Engineer: The binder covers a mostly helical surface of a YfiR family protein from Catalimonadaceae, where aromatic and aliphatic side chains lie beside basic ones and a stretch of strand.

The target sequence is: MKKITTVLFFIVFLSGYAQAQEYKYHPIFIYNFSRYIEWPDSQNNTDFVVSVIGKAEAYREMVDISEKKKTIKNRNFVVRQCSDISEANKSDIVFITRGTRIKPEEIQQLRATGTLVITELDNIVQKGSHINFIATQDSKLGFELNSQAASDTGFKVAGALATLATKTY

The starting binder, a nanobody, is: QLQLVETGGGLVKPGGSLRLSCVVSGFIILAFVMAWVRQAPGKELEWVSSINLFEAKTYYEDSVKGRFTISTDNAKNTLYLQMSSLKPEDTAVYYCARRLDEDDDYDYWGQGTQVTVSS

Here is the predicted structure of the unmutated complex.
């Protein structure tokens, strides 16, 4: 029996894979955003908080990556499930999933508090976020980058990340 | 179903060139650190090269620097290794692999493609 083996290890992960398909990649992208974006302030830094509003699967998948990666920028990686914006106070990232009722004013309020706002919204009114996930080709995930929103709120985005965006504003 | 399929290996004379391809399905290469790892006969696995697209950086093992180039075509979800100035010591099975970041172990591997550098 091969130790890398690998076949059993992968079979177990493939079973979990089938259960989590809708939000499999969003947490991985968010994890990378957390590493390659600089927040505007030195904050009191016990936890790096990612708050998820909307789909429970997105929260669950975000928790899964936080269990693999215990820290972000030497802070404890904490994921919260929030039912609305009022529960998302003191977040470093807020991820607002598809189907969430949210007003543009609420997005602007989050932006103003040093929170990176990431959305998965089709509505043109929702383009006030810093980052917006989009579906590109079959089975591929992309994102739009709002460079003006990042600049207006003091976030510094690595140029490599801007190059990866499907679209930049 | 996750698949990484390496192609482009073969027999080549010293000083020759080959281009390896790794066609990936079932995941987006953009989301991961992608790497080439090789195993020469009777030897341990040896990391060759990595690419981190979020960082926009490529990394190379010292013995291949200046001879090998890692790259991607994200639209085709494909990883490449352009190898030039090949030496007999480059003879190995070359694997395409992924990991979440540089601190993680590789969690998925291809089946490998044989590169043989011989007179």
């Amino acid at each position: 029996m091969k130790k890398i083996t690998t076949v059993l290890f992968f079979i177990v992960f493939l079973s979990g894979y089938a259960q989590a398909q809708e939000y499999k990649y969003h947490p991985i992208f968010i994890y990378n955003f957390s590493r390659y974006i600089e927040w505007p302030d030195s904050q009191n830094n016990t936890d790096f908080v990612v708050s998820v509003i909307g789909k429970a699967e997105a929260y669950r998948e975000m928790v899964d990556i936080s269990e693999k990666k215990k820290t972000i920028k030497n802070r404890n990686f904490v994921v919260r499930q929030c039912s609305d914006i009022s529960e998302a106070n003191k977040s470093d990232i807020v991820f607002i999933t598809r189907g969430t009722r949210i007003k543009p004013e609420e997005i602007q309020q989050l932006r103003a508090t040093g929170t990176l706002v990431i959305t998965e919204l089709d509505n043109i009114v929702q383009k006030g976020s810093h980052i917006n996930f989009i579906a590109t080709q079959d089975s591929k995930l992309g994102f739009e980058l709002n460079s003006q929103a990042a600049s207006d709120t003091g976030f510094k985005v690595a140029g490599a990340l801007a190059t990866l965006a499907t679209k930049t504003y | 179903q996750l698949q990484l399929v390496e192609t482009g290996g073969g027999l080549v004379k010293p000083g020759g060139s080959l281009r390896l391809s790794c066609v990936v399905s079932g995941f987006i290469i953009l989301a991961f650190v992608m790497a080439w790892v090789r195993q020469a006969p009777g030897k341990e696995l040896e990391w060759v090269s990595s690419i981190n697209l979020f960082e926009a950086k490529t990394y190379y093992e010292d013995s291949v620097k200046g001879r090998f180039t890692i790259s991607t075509d994200n639209a085709k979800n494909t990883l490449y290794l352009q190898m030039s100035s090949l030496k007999p010591e480059d003879t190995a099975v070359y694997y395409c692999a992924r990991r979440l970041d540089e601190d993680d172990d590789y969690d998925y591997w291809g089946q490998g493609t044989q590169v043989t550098v011989s007179s």

Analyst: Every structure and binding change here is a computational prediction, not an observation. Numbering runs sequentially along each chain, without an antibody scheme. Initially, CDR1 lies against target Y25, I28 and F29, CDR2 reaches target Y36 and L164, and acidic CDR3 residues pair with target R35 and K69.

Engineer: Is it correct to say that L53D with E102D outperforms the starting design?

Analyst: No, it is predicted to underperform by far. Beforehand, L53 in CDR2 rests against target L164, and E102 in CDR3 forms a salt bridge with target R35. The variant has no reliable pose, but a charge beside leucine is plausibly unfavorable.

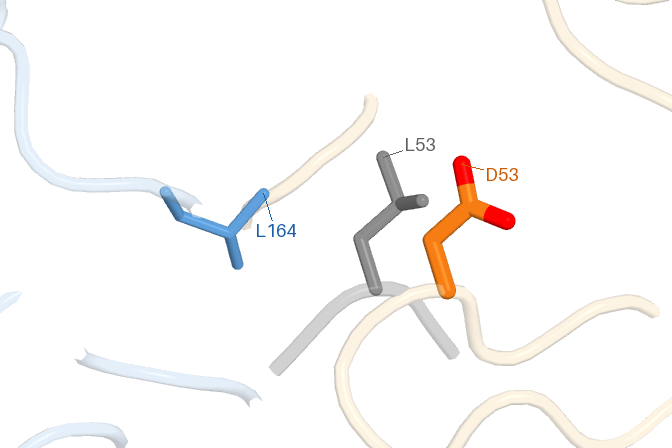
L53D beside target L164, with the old side chain gray, the new one orange and the target's residues blue. The close-ups each come from a single predicted structure, whose polar contacts are dashed; some don't hold up in repeat predictions, and the text doesn't count them.

Engineer: Could F32K with D101E cost the binder some grip?

Analyst: Yes, the predicted grip loosens greatly, and the placement becomes uncertain. Binder F32 normally touches target Y25 and I28, while binder D101 bonds with target Y31, R35 and K69. Lysine may spoil the nonpolar contact, and glutamate may overreach the polar one.

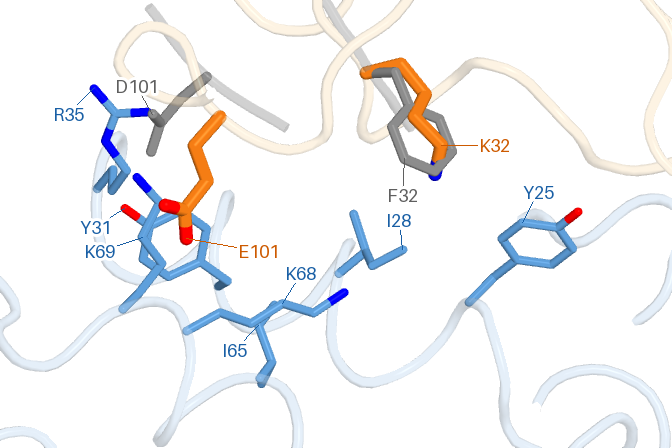
F32K and D101E laid onto the earlier pose, near target Y25, I28, Y31, R35 and K69.

Engineer: If we introduce F27L and F54R, should we expect improvement?

Analyst: No, expect a steep decline, with no dependable pose. Binder F27 meets target Y25, and binder F54 nestles among target F29, N32, F33, Y36, L161 and L164. Arginine probably suits that largely hydrophobic pocket poorly.

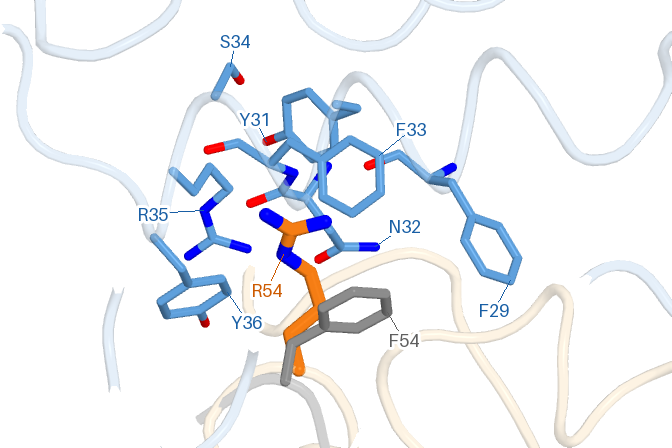
F54R laid onto the earlier pose, among target F29, N32, F33 and Y36.

Engineer: Describe the change in predicted affinity from L30F with A31Y.

Analyst: Predicted affinity falls. In CDR1, the new tyrosine adds contact with target Y25 and a hydrogen bond to the target's L141 backbone. However, binder F30 only grazes target F29 and L164, where leucine sits snugly, and binder G26 and F27 lose contacts with target Y25. The added bulk may displace the loop.

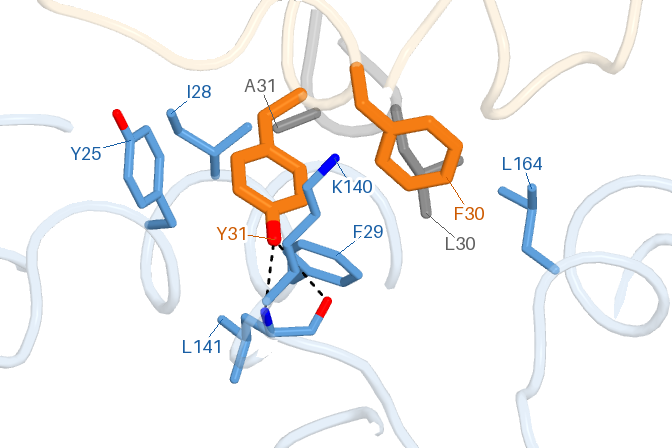
L30F and A31Y with target Y25, F29, L141 and L164.

Engineer: Does D101K with Y108M make the binder stickier?

Analyst: No, it is modelled as far less sticky and cannot be placed confidently. Binder Y108 has no steady target contact, so suspicion falls on reversing the charge that faces target R35 and K69.

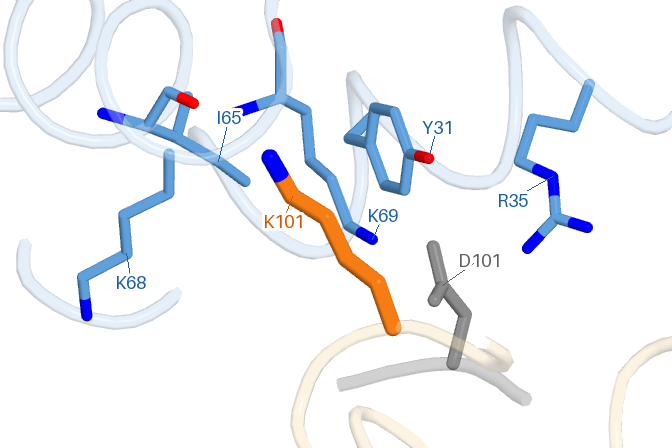
D101K laid onto the earlier pose, near target Y31, R35 and K69.

Engineer: Does L100V with D107G outperform the running best?

Analyst: No, it is predicted to do far worse, with its pose unresolved. In CDR3, L100 touches target I28, Y31, I65 and K69, while binder D107 has no steady partner on the target. Valine may fall short, or glycine may loosen the loop.

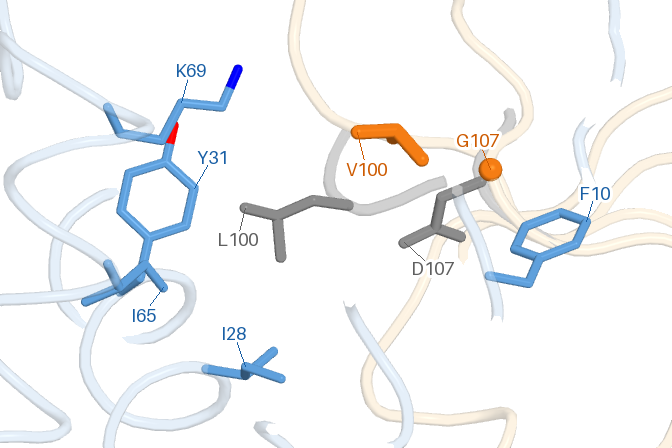
L100V and D107G laid onto the earlier pose, with target I28, Y31, I65 and K69.

Engineer: Could L30I with E102D weaken the grip?

Analyst: No, the predicted grip stays about the same, and the start remains the running best. Binder I30 keeps contact with target F29 and L164, while binder D102 loses the salt bridge to target R35. That bridge seems dispensable, which implicates L53D in the first step.

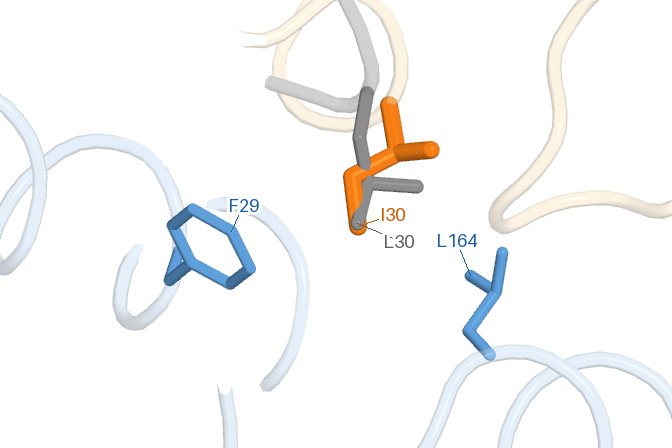
L30I beside target F29 and L164.

Engineer: Should we expect F32I with L100V to improve the binder?

Analyst: No, expect a large decline, without a trustworthy pose. Both original side chains lean on target I28, so shrinking them may leave it poorly covered.

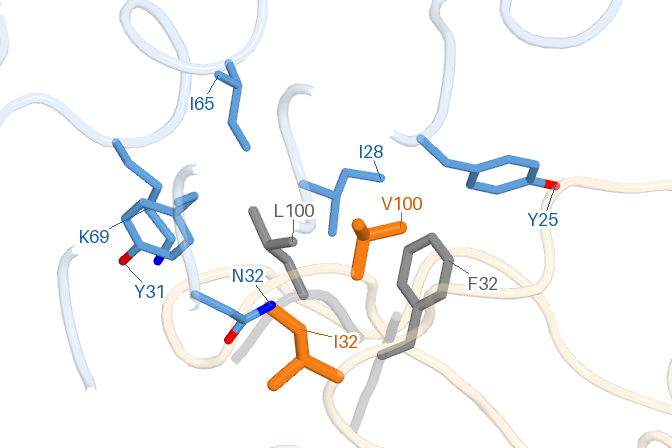
F32I and L100V laid onto the earlier pose, near target Y25, I28 and Y31.

Engineer: How does predicted affinity respond to F27Y with L100H?

Analyst: It falls sharply, and no clear binding arrangement emerges. Both mutations add polarity, one by target Y25 and the other by target I28 and I65, which may disturb nonpolar packing.

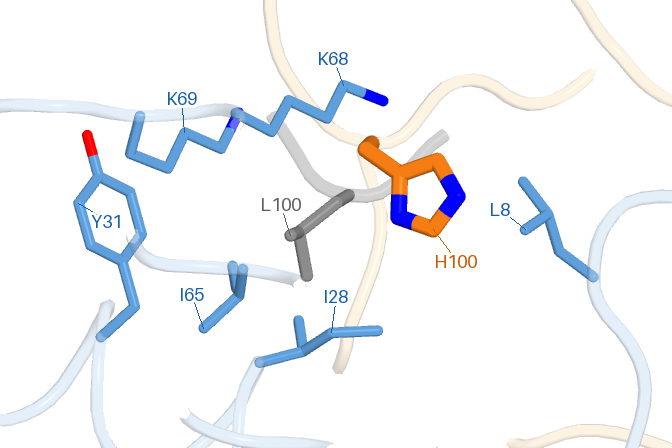
L100H with target I28, Y31, I65 and K69.

Engineer: Is the binder stickier with F32D and L100S?

Analyst: No, it is computed to be much less sticky, with uncertain placement. Small polar side chains replace two hydrophobic ones around target I28, probably stripping away useful contact.

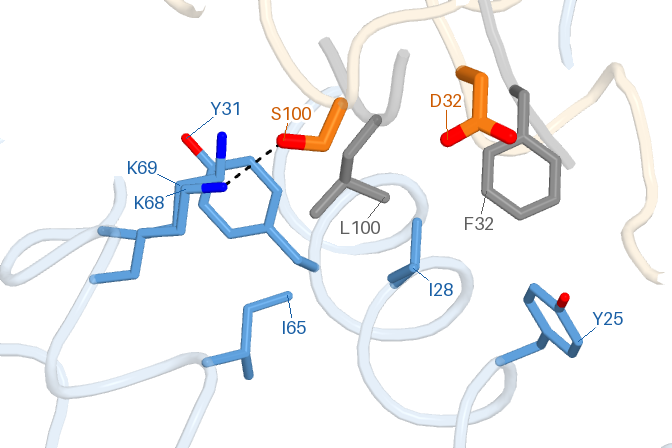
F32D and L100S with target Y25, I28, Y31 and I65.

Engineer: Is it correct that G26V with L30I outperforms the running best?

Analyst: Yes, it is predicted to bind better and becomes the running best. Binder V26 retains the backbone hydrogen bond to target Y25, and binder I30 still meets target F29 and L164. Binder A31 gains a backbone hydrogen bond to target N32, and framework N77 reaches target K140. CDR1 may settle better, though neither mutation earns the credit alone.

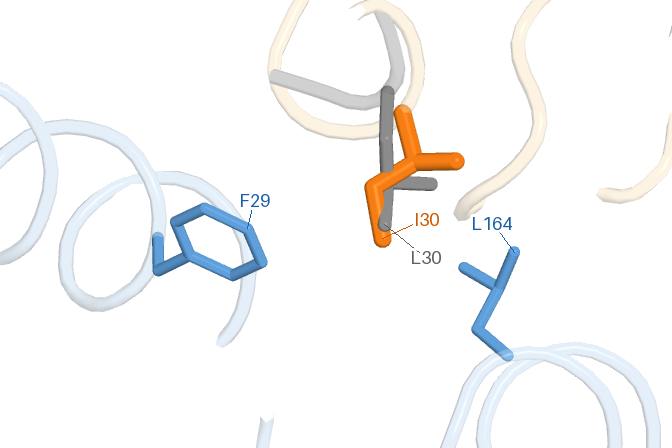
L30I next to target F29 and L164.

Engineer: Could V26G with I28P cost this design some grip?

Analyst: No, the predicted grip tightens, and both mutations carry forward. The restored glycine keeps the bond to target Y25. Binder P28 keeps target Y25 and F29 but trades target L141 for S139, and the framework's N77 contact disappears. Proline may stiffen CDR1; the contacts alone don't explain the gain.

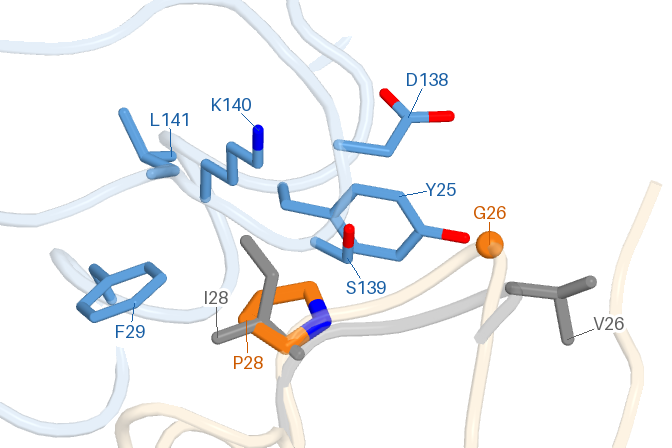
V26G and I28P with target Y25, F29, S139 and L141.

Engineer: If we introduce F27L and D103N, should binding improve?

Analyst: No, expect a large decline. Binder L27 still touches target Y25, and binder residue 103 only brushes target K69 either way, so the contacts leave this unexplained.

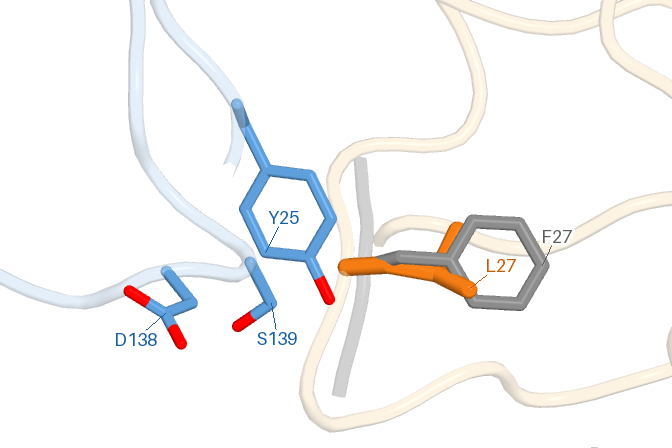
F27L with target Y25, D138 and S139.

Engineer: Describe what F32W with L100D does to predicted affinity.

Analyst: It drops steeply. Binder W32 loses steady contact with target Y25 and I28. Binder D100 gains a salt bridge to target K69 but gives up leucine's packing, and neighboring D101 switches its hydrogen bond from target Y31 to Y36. The new charge pair apparently cannot repay those losses.

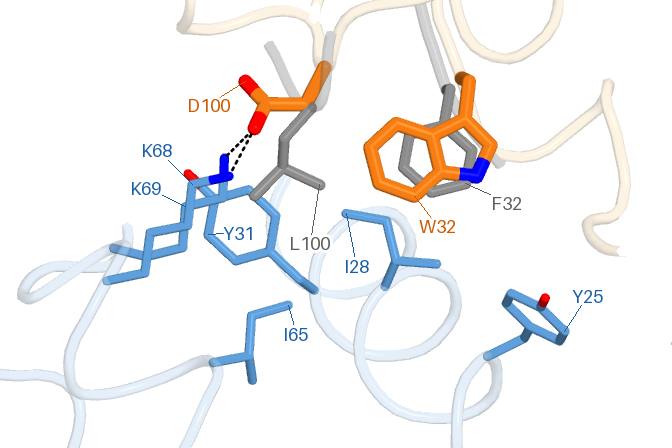
F32W and L100D with target Y25, I28, Y31 and K69.

Engineer: Does P28N with L100I make the binder stickier?

Analyst: Yes, it is predicted to be stickier and becomes the running best. Binder N28 hydrogen-bonds to the backbone of target L141 and touches target F29 and K140. Binder I100 keeps target I28, Y31 and K69 but loses I65. Framework N77 regains target K140, and binder R98 replaces G26 in bonding to target Y25. Anchoring the strand may help, but the mutations' effects aren't separated.

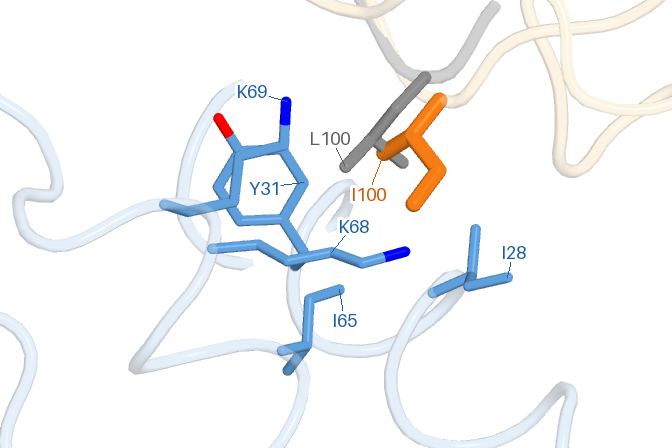
L100I among target I28, Y31, I65 and K69.

Engineer: Does N52Y with R98G outperform the running best?

Analyst: No, it is predicted to underperform. The hydrogen bonds from binder N52 to target Y36 and binder R98 to target Y25 vanish, and binder F54 leaves target F29. That seems to outweigh new bonds from binder G26 and E55 and the removal of a positive charge near target K24.

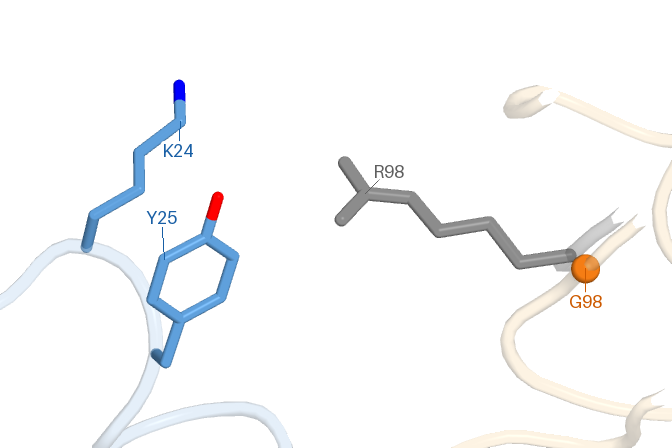
R98G beside target K24 and Y25.

Engineer: Could F27L with F32I loosen the grip?

Analyst: Yes, the predicted grip loosens greatly. Binder L27 keeps target Y25, but binder I32 loses it and scarcely reaches target I28. Binder F54, R98 and I100 also shed contacts, suggesting that these CDR1 rings support the wider interface.

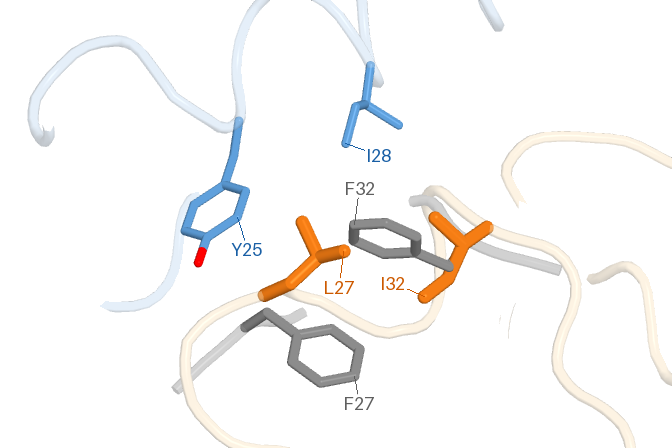
F27L and F32I with target Y25 and I28.

Engineer: Which design ranks best overall?

Analyst: The one carrying I28N, L30I and L100I relative to the start. It is predicted to bind far better than the start, with a confidently modelled interface.

Its sequence is: QLQLVETGGGLVKPGGSLRLSCVVSGFNIIAFVMAWVRQAPGKELEWVSSINLFEAKTYYEDSVKGRFTISTDNAKNTLYLQMSSLKPEDTAVYYCARRIDEDDDYDYWGQGTQVTVSS

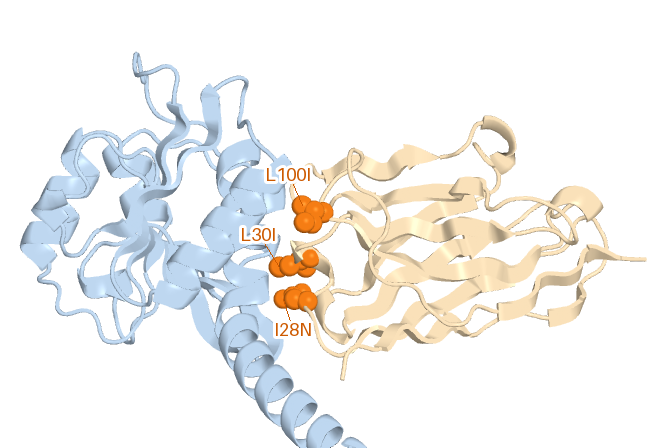
The whole final complex, with the target pale blue, the binder pale orange and side chains that differ from the start as orange spheres.

Engineer: What does this target want from a binder?

Analyst: The predictions favor closely fitted hydrophobic side chains: binder F27 and F32 against target Y25, binder I30 and L53 by target L164, binder F54 in the aromatic pocket, and isoleucine or leucine at binder 100 over target I28. Around these, they favor binder N28 bonding to the strand backbone, binder N52 and R98 bonding to target tyrosines, and binder D101 facing target R35 and K69.

Because the mutations come in pairs, individual preferences remain inferences. The predictions argue against adding charge or polarity at the hydrophobic positions, replacing those phenylalanines even with other hydrophobic residues, enlarging binder 30 and 31 together, and reversing the charge at binder 101.